Side-chain changes in a minibinder against a phosphohydrolase-associated domain

The target is a phosphohydrolase-associated domain-containing protein from Hyphomicrobiales.

Target sequence: MFKNLYFHDSVVVRRHAADKIVQDLFDICFSDPSIMPSEWQSGCETLDDAGRARRVADYLAGMTDNYAVREHRRLFDHTPDLA

Starting binder sequence: PEEDAERISRIQRVLMTVLLRKMIEIYERKGKKISPETIEELEQLADDAIKAAPPKNRPDFTPIVRKLFDAVEEILEKAD

Predicted starting complex, target first:
Amino acid sequence: MFKNLYFHDSVVVRRHAADKIVQDLFDICFSDPSIMPSEWQSGCETLDDAGRARRVADYLAGMTDNYAVREHRRLFDHTPDLA
Amino acid sequence: PEEDAERISRIQRVLMTVLLRKMIEIYERKGKKISPETIEELEQLADDAIKAAPPKNRPDFTPIVRKLFDAVEEILEKAD
Repeated sequence: MFKNLYFHDSVVVRRHAADKIVQDLFDICFSDPSIMPSEWQSGCETLDDAGRARRVADYLAGMTDNYAVREHRRLFDHTPDLA
Repeated sequence: PEEDAERISRIQRVLMTVLLRKMIEIYERKGKKISPETIEELEQLADDAIKAAPPKNRPDFTPIVRKLFDAVEEILEKAD
């Protein structure tokens, strides 16, 4: 049942870095939508929590790894290495 | 080229996990009790959505995220 998760030990190590970057970006954008570009933050004040979570997810879904790392470095003191 | 597709899939997989976790938090704050069996069902839905993802030259993941979100909400609404 958990075969895919269990057999990816080396992927799990890389996932920890990606987990932190994505989780941090999600949390900060969810708490302060003004961090996102104006087209993404527009209308967030009228969304409930589920709607805001959806909007932030849509924004992050378009990011490349390189863009996500750069944004994390800009916004946070410590950014793990994805490579 | 496979390295690029793998990297995109990794971020998108993590994003689906993060979104799923947040939705669970939101519904728990509404008073829902979400069993481990329900969490496993939701994780399986996310894994299935990732496996059905479009080819590497289709960067828009929004329809997959929206479909998953609708299914997650339906399951969480039924939870009691």

Every structure and every statement about binding here comes from prediction, with no experimental measurement.

The first trial makes the mutation Met23Ala in the binder's first helix, where the methionine rests against target Ala50. Predicted affinity falls. The alanine has no stable contact with the target, and binder Leu19 loses touch with target Ala53. A long nonpolar side chain is probably needed to reach this patch, so the starting sequence remains the working design.

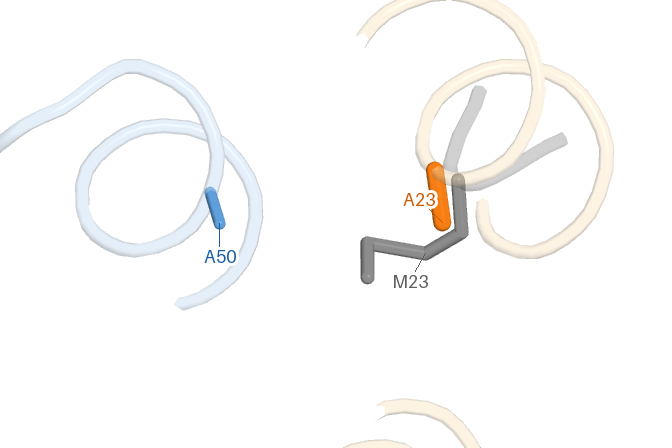
Met23Ala beside target Ala50, with the old side chain in gray, the new one in orange and the target in blue. Dashes in these pictures mark polar contacts in a single prediction; the text counts only contacts that most of the models share.

The second trial, Val14Arg, replaces a first-helix valine that lies against target Ala18, Asp19 and Val22. Predicted affinity is essentially unchanged. The arginine keeps these neighbors and forms a salt bridge with Asp19, but binder Arg7 loses its salt bridge to target Asp65. The gain and loss may cancel, and the valine stays.

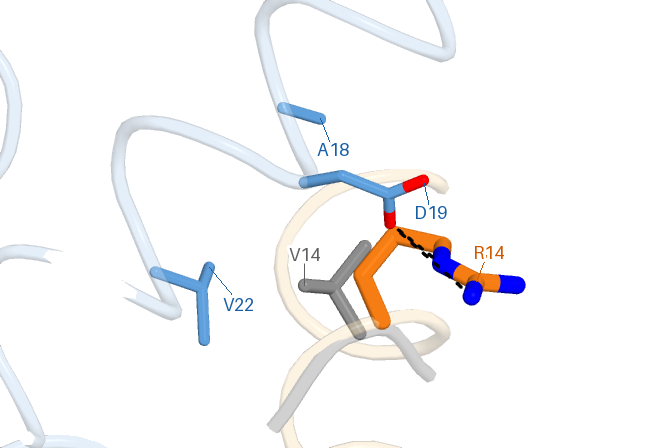
Val14Arg with target Ala18, Asp19 and Val22.

Thr62Tyr alters a residue in the binder's third helix that only grazes target Asp58. The mutation is computed to be neutral. The ring lies against target Asp58 and Ala61 and the binder shifts, but the added contact brings no evident benefit and is not retained.

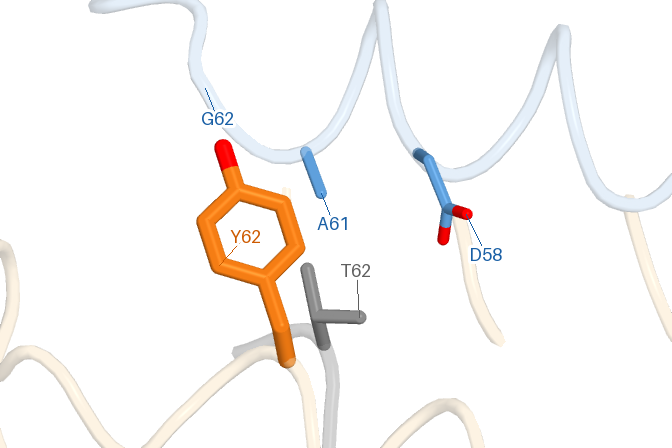
Thr62Tyr with target Asp58, Ala61 and Gly62.

Ile26His changes a first-helix isoleucine that sits against target Asp49 and Ala50. Predicted affinity falls sharply. The binder can no longer be placed on the target with confidence, so no new contacts can be assigned. A rigid, polar ring may fit poorly where an aliphatic side chain covered the alanine.

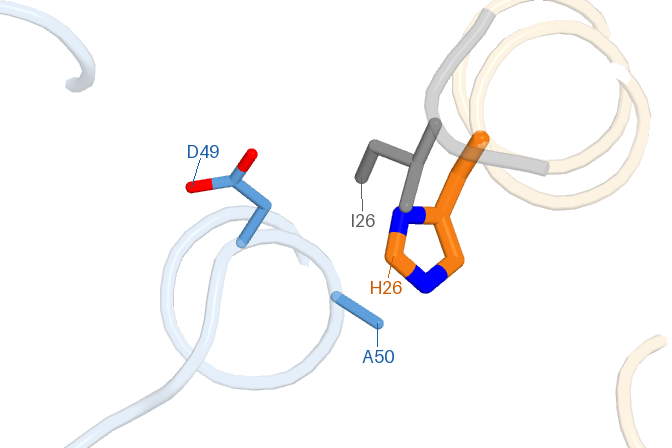
Ile26His with target Asp49 and Ala50.

In the binder's second helix, Lys51Thr replaces a residue with no lasting target contact. Predicted affinity hardly moves. The threonine is similarly unengaged, although the binder shifts, its Gln12 hydrogen-bonds to the backbone of target Ala61, and its Arg7 leaves target Asp65. The position appears to contribute little, and the lysine is kept.

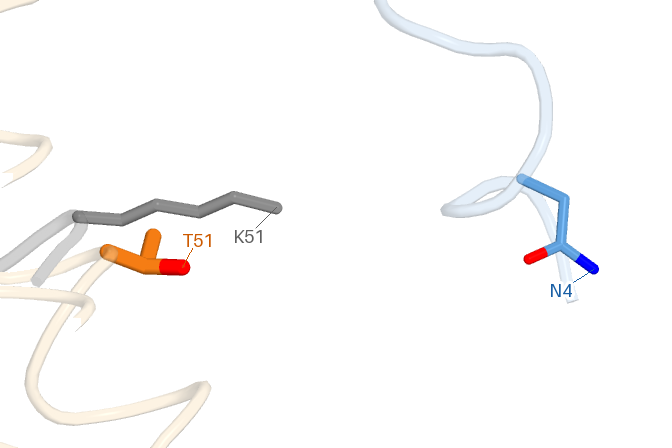
Lys51Thr with target Asn4.

Ile26Asn returns to the binder isoleucine beside target Asp49 and Ala50. This mutation is computed to be strongly unfavorable. Again, no reliable arrangement of the complex emerges. Asparagine is close to isoleucine in size, which points to polarity as the problem: an amide is costly to shield from water unless it finds hydrogen-bond partners.

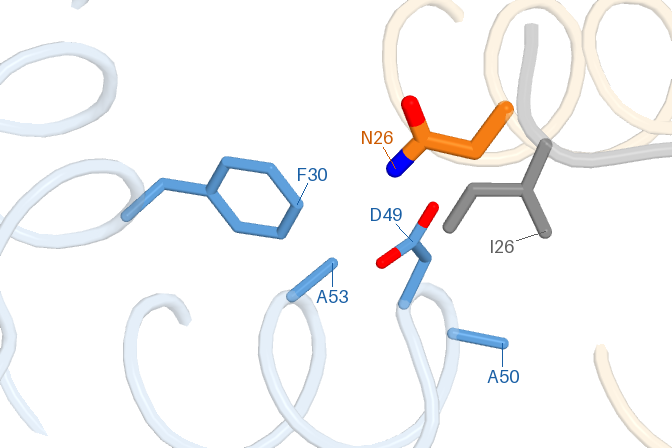
Ile26Asn with target Phe30, Asp49, Ala50 and Ala53.

The next trial, Ile26Ala, trims the same side chain at target Asp49 and Ala50 to a methyl group. Predicted affinity stays about level. The alanine still touches both as the binder resettles. Binder Lys22 exchanges its contact with target Phe30 for a salt bridge to target Asp27, and binder Met23 leaves target Ala50, among other rearrangements. Nonpolar character seems to matter more here than bulk, but the working design keeps isoleucine.

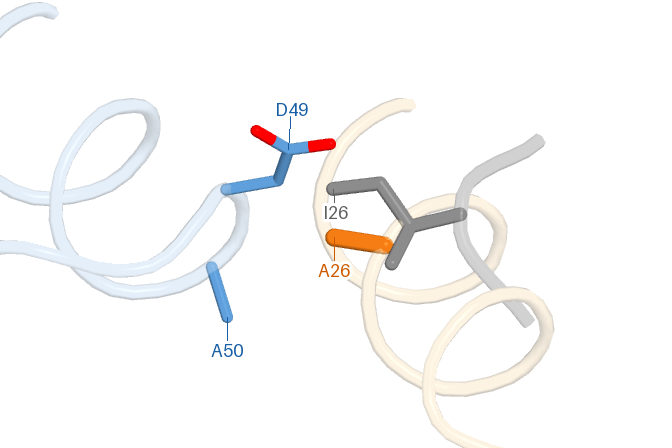
Ile26Ala with target Asp49 and Ala50.

Ile26Met offers target Asp49 and Ala50 a longer, unbranched neighbor in place of the isoleucine. Here predicted affinity is lower. Methionine maintains those contacts, but the binder moves and its Met23 loses target Ala50. That loss also occurs with Ile26Ala, so it cannot be the whole explanation. The site may prefer a side chain that is compact as well as nonpolar.

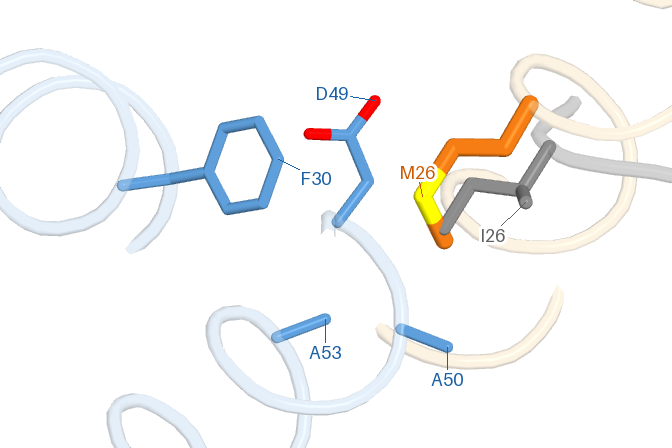
Ile26Met with target Phe30, Asp49, Ala50 and Ala53.

The following trial combines Ile11His and Arg66Gln. Binder Ile11, in the first helix, contacts target Val22, while binder Arg66, in the third, forms a salt bridge with target Asp58 and lies against the like-charged target Arg54. Together they leave predicted affinity much as it was. The histidine hydrogen-bonds to the backbone of target Leu60, and the glutamine stays against Arg54 with a backbone hydrogen bond. Relief of charge repulsion may offset the lost salt bridge, but the separate effects are unknown, and neither mutation is kept.

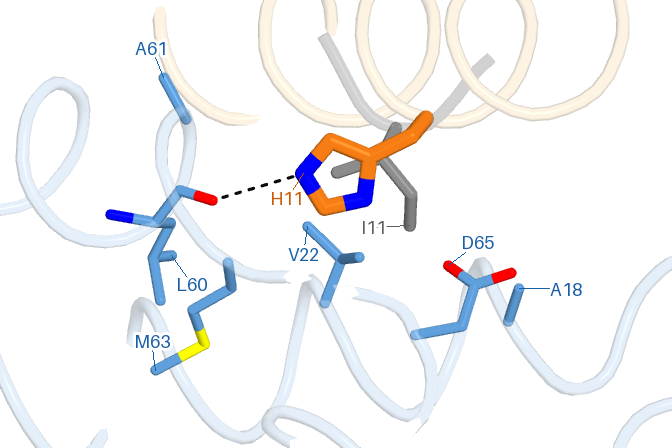
Ile11His with target Ala18, Val22, Leu60, Ala61, Met63 and Asp65.

Val14Asn places an amide where the binder's valine meets target Ala18, Asp19 and Val22. The computed effect is negligible. Asparagine touches the same residues, while binder Arg21 gains a salt bridge to Asp19 and binder Leu19 loses target Ala53. This site appears more tolerant of polarity than position 26, though the working design is unchanged.

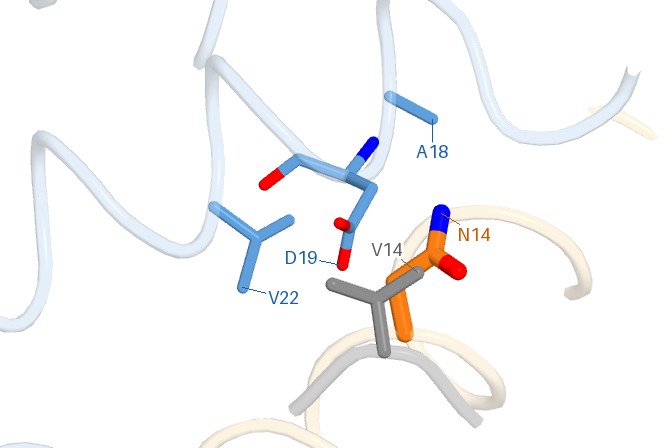
Val14Asn with target Ala18, Asp19 and Val22.

With Val14His, a ring replaces that valine next to target Ala18, Asp19 and Val22. Predicted affinity neither rises nor falls appreciably. These contacts persist in a shifted complex, where binder Ile11 reaches target Ile21 and Ala68 and binder Arg7 loses target Asp65. The interface seems to accommodate the ring without profiting from it, and valine again stays.

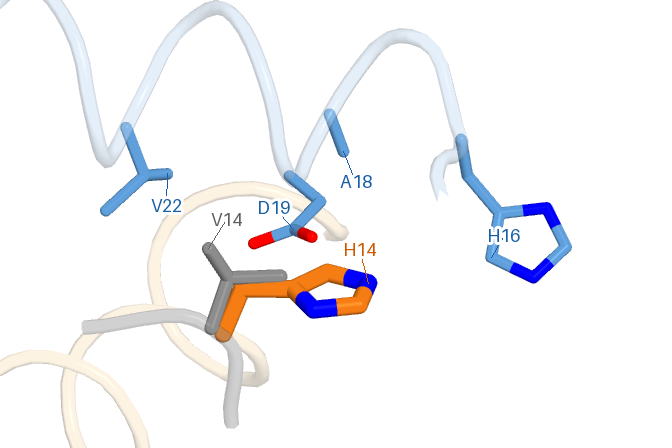
Val14His with target His16, Ala18, Asp19 and Val22.

Val18Asn and Asp47Leu are made together. Binder Val18, in the first helix, lies against target Gln23 and Phe26, whereas binder Asp47, in the second, has no persistent partner on the target. The pair is computed to be unfavorable. The asparagine touches target Val22 and hydrogen-bonds to Gln23 but gives up Phe26, and the leucine remains unengaged. Binder Leu15 and Leu19 also lose target Val22 and Ala53, respectively. Weakened nonpolar packing is a plausible cause, although neither mutation is tested alone.

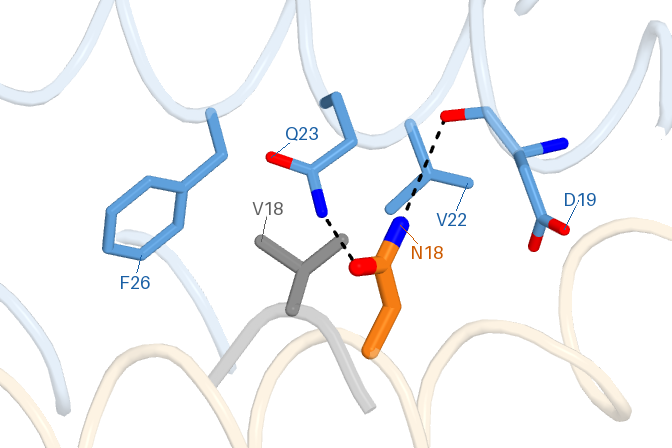
Val18Asn with target Asp19, Val22, Gln23 and Phe26.

Another trial pairs Arg7His with Ile26Lys. Binder Arg7 occupies a loop and forms the salt bridge to target Asp65, and binder Ile26 adjoins target Asp49 and Ala50. Predicted affinity is far lower. The position of the binder becomes too uncertain to define contacts. Lysine is the likelier cause, since other polar residues at position 26 behave similarly and the Arg7 bridge is lost elsewhere without a net penalty, but this trial cannot separate the two.

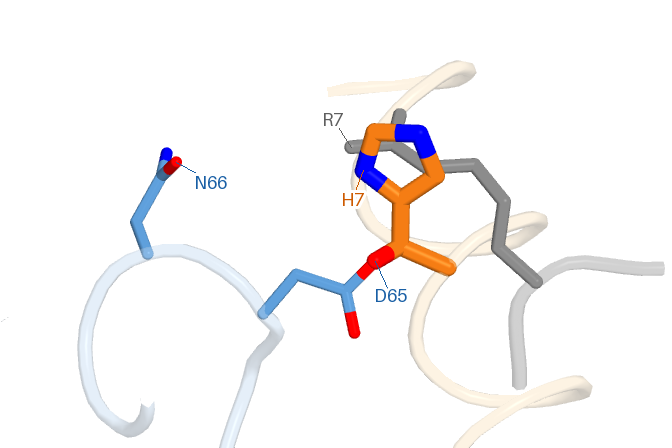
Arg7His with target Asp65 and Asn66.

Glu73Asp shortens an acidic side chain in the binder's third helix that just brushes target Ala50. No clear change in predicted affinity follows. The aspartate makes no consistent contact, while binder Phe69 gains target Ala57 and binder Leu19 loses target Ala53. The original contact is probably too marginal to matter, and the glutamate remains.

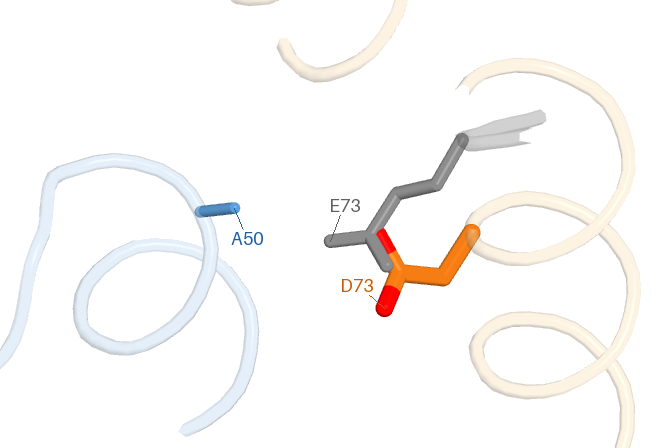
Glu73Asp with target Ala50.

Ile11Thr and Lys30Arg modify opposite ends of the binder's first helix. Ile11 touches target Val22, and Lys30 has no steady hold on the target. Predicted affinity rises. Threonine preserves the Val22 contact and hydrogen-bonds to target Asp65, which binder Arg7 releases, while the new arginine forms salt bridges with target Asp48 and Asp49. Threonine's methyl and hydroxyl groups suit a boundary between nonpolar and acidic surface, and arginine's broad guanidinium group suits adjacent carboxylates. Either or both could explain the gain, and both enter the working design.

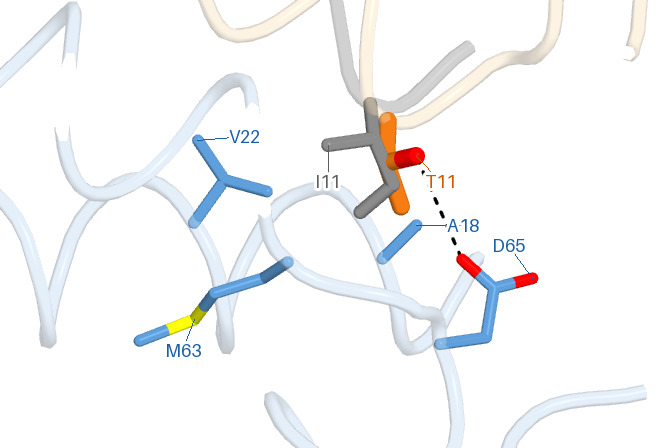
Ile11Thr with target Ala18, Val22, Met63 and Asp65.

On this new background, Leu20Phe enlarges a first-helix residue that makes no regular contact with the target. The mutation is computed to be unfavorable. This is despite new contacts from the phenylalanine and binder Ile24 to target Tyr6, and from binder Phe69 to target Ala57. The contacts do not explain the decline, and leucine is retained.

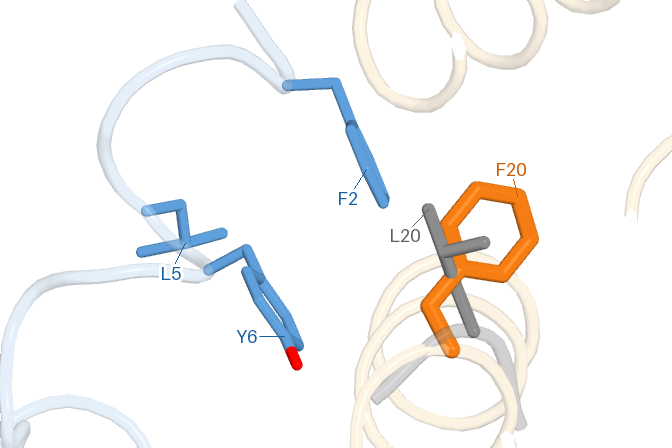
Leu20Phe with target Phe2, Leu5 and Tyr6.

Leu19Tyr changes the adjacent binder residue, which in the working design lies against target Phe26, Ala53 and Ala57. Predicted affinity is higher with the tyrosine. It gives up Phe26 but spans target Ala53, Arg54 and Ala57. Binder Thr11 adds a backbone hydrogen bond to target Asp65, and binder Thr62 settles against target Ala61 and hydrogen-bonds to its backbone. The small alanines probably leave room for a broad ring that can also lie along the arginine. Tyr19 is carried forward.

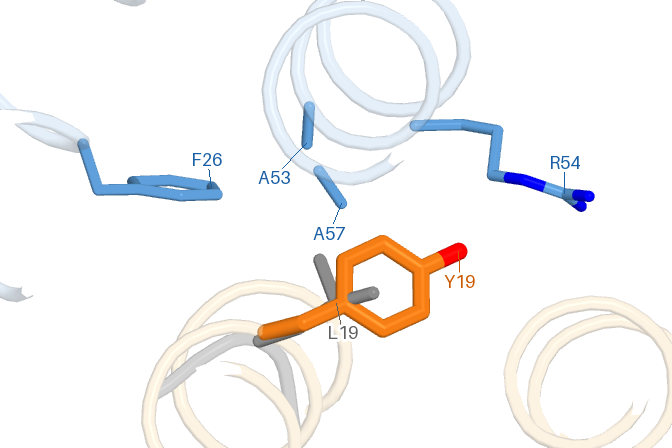
Leu19Tyr with target Phe26, Ala53, Arg54 and Ala57.

Val18Ile and Ile26Val exchange branched side chains in the binder's first helix, where Val18 contacts target Gln23 and Phe26 and Ile26 contacts target Asp49 and Ala50. The combination is computed to make little difference. Both positions keep their partners, the new isoleucine also reaches target Val22, and binder Arg29 forms a salt bridge with target Asp49. Preserving compact nonpolar groups probably preserves the fit, but neither mutation is adopted.

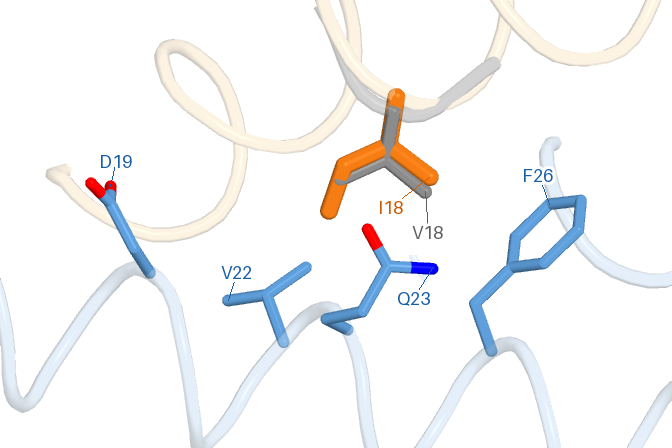
Val18Ile with target Asp19, Val22, Gln23 and Phe26.

Val14Ala shortens the binder side chain facing target Ala18, Asp19 and Val22. This mutation is computed to be favorable. Alanine keeps Ala18 and Val22 and no longer touches Asp19. Binder Val18 gains target Val22, and in the second helix binder Ala46 and Asp47 reach target Phe2 and Met1, respectively. Since arginine, asparagine and histidine were all neutral, albeit on the starting background, the site seems to tolerate bulk without needing it, and a methyl group may let the proteins settle more closely. Ala14 joins the working design.

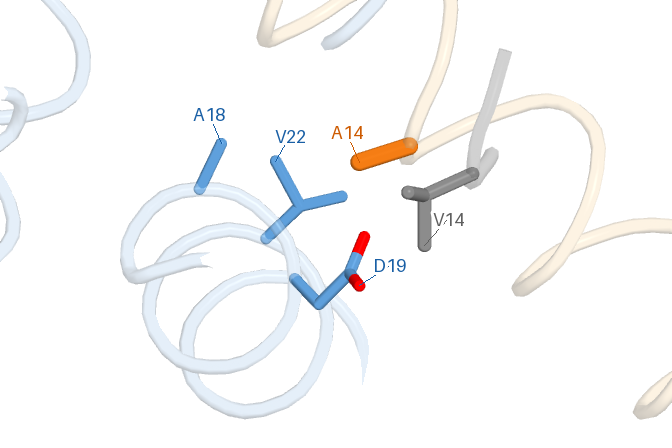
Val14Ala with target Ala18, Asp19 and Val22.

The best design overall carries Ile11Thr, Val14Ala, Leu19Tyr and Lys30Arg. Its predicted affinity is far higher than that of the starting binder, and its interface is modelled with confidence.

Final binder sequence: PEEDAERISRTQRALMTVYLRKMIEIYERRGKKISPETIEELEQLADDAIKAAPPKNRPDFTPIVRKLFDAVEEILEKAD

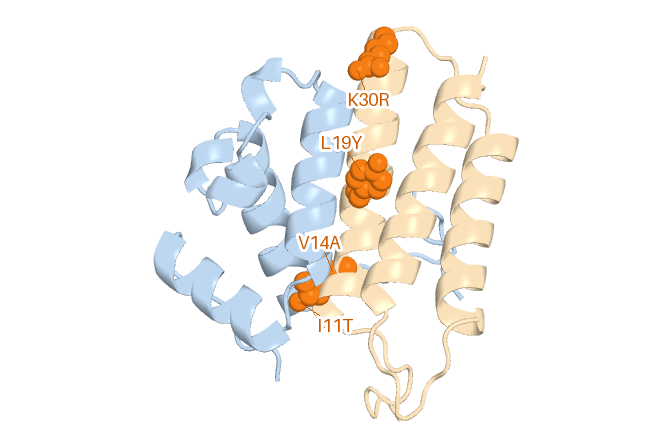
The final complex, with the target in pale blue, the binder in pale orange and the side chains that differ from the start as orange spheres.

Against this target, the predictions favor a first helix with a nonpolar face matched to the shape of the surface. Binder Leu15 and Val18 cover the region around target Val22, Phe26 and Ala61. Position 14 does best with alanine, position 19 with a tyrosine across target Ala53, Arg54 and Ala57, and position 23 with a side chain long enough to reach target Ala50. Position 26 calls for a compact aliphatic residue.

Polar partners surround this core in the final model. Binder Thr11 and Arg30, favored as a pair, meet target Asp65 and target Asp48 and Asp49, respectively. Binder Arg66 pairs with target Asp58, and binder Asp70 and Glu73 with target Arg54, while the second helix rests against the target's N-terminus, although the value of these contacts is not isolated. The predictions argue most strongly against polar residues at binder position 26, and also against methionine there, alanine at 23, phenylalanine at 20 and, less certainly, asparagine at 18. An added contact does not by itself mean higher predicted affinity.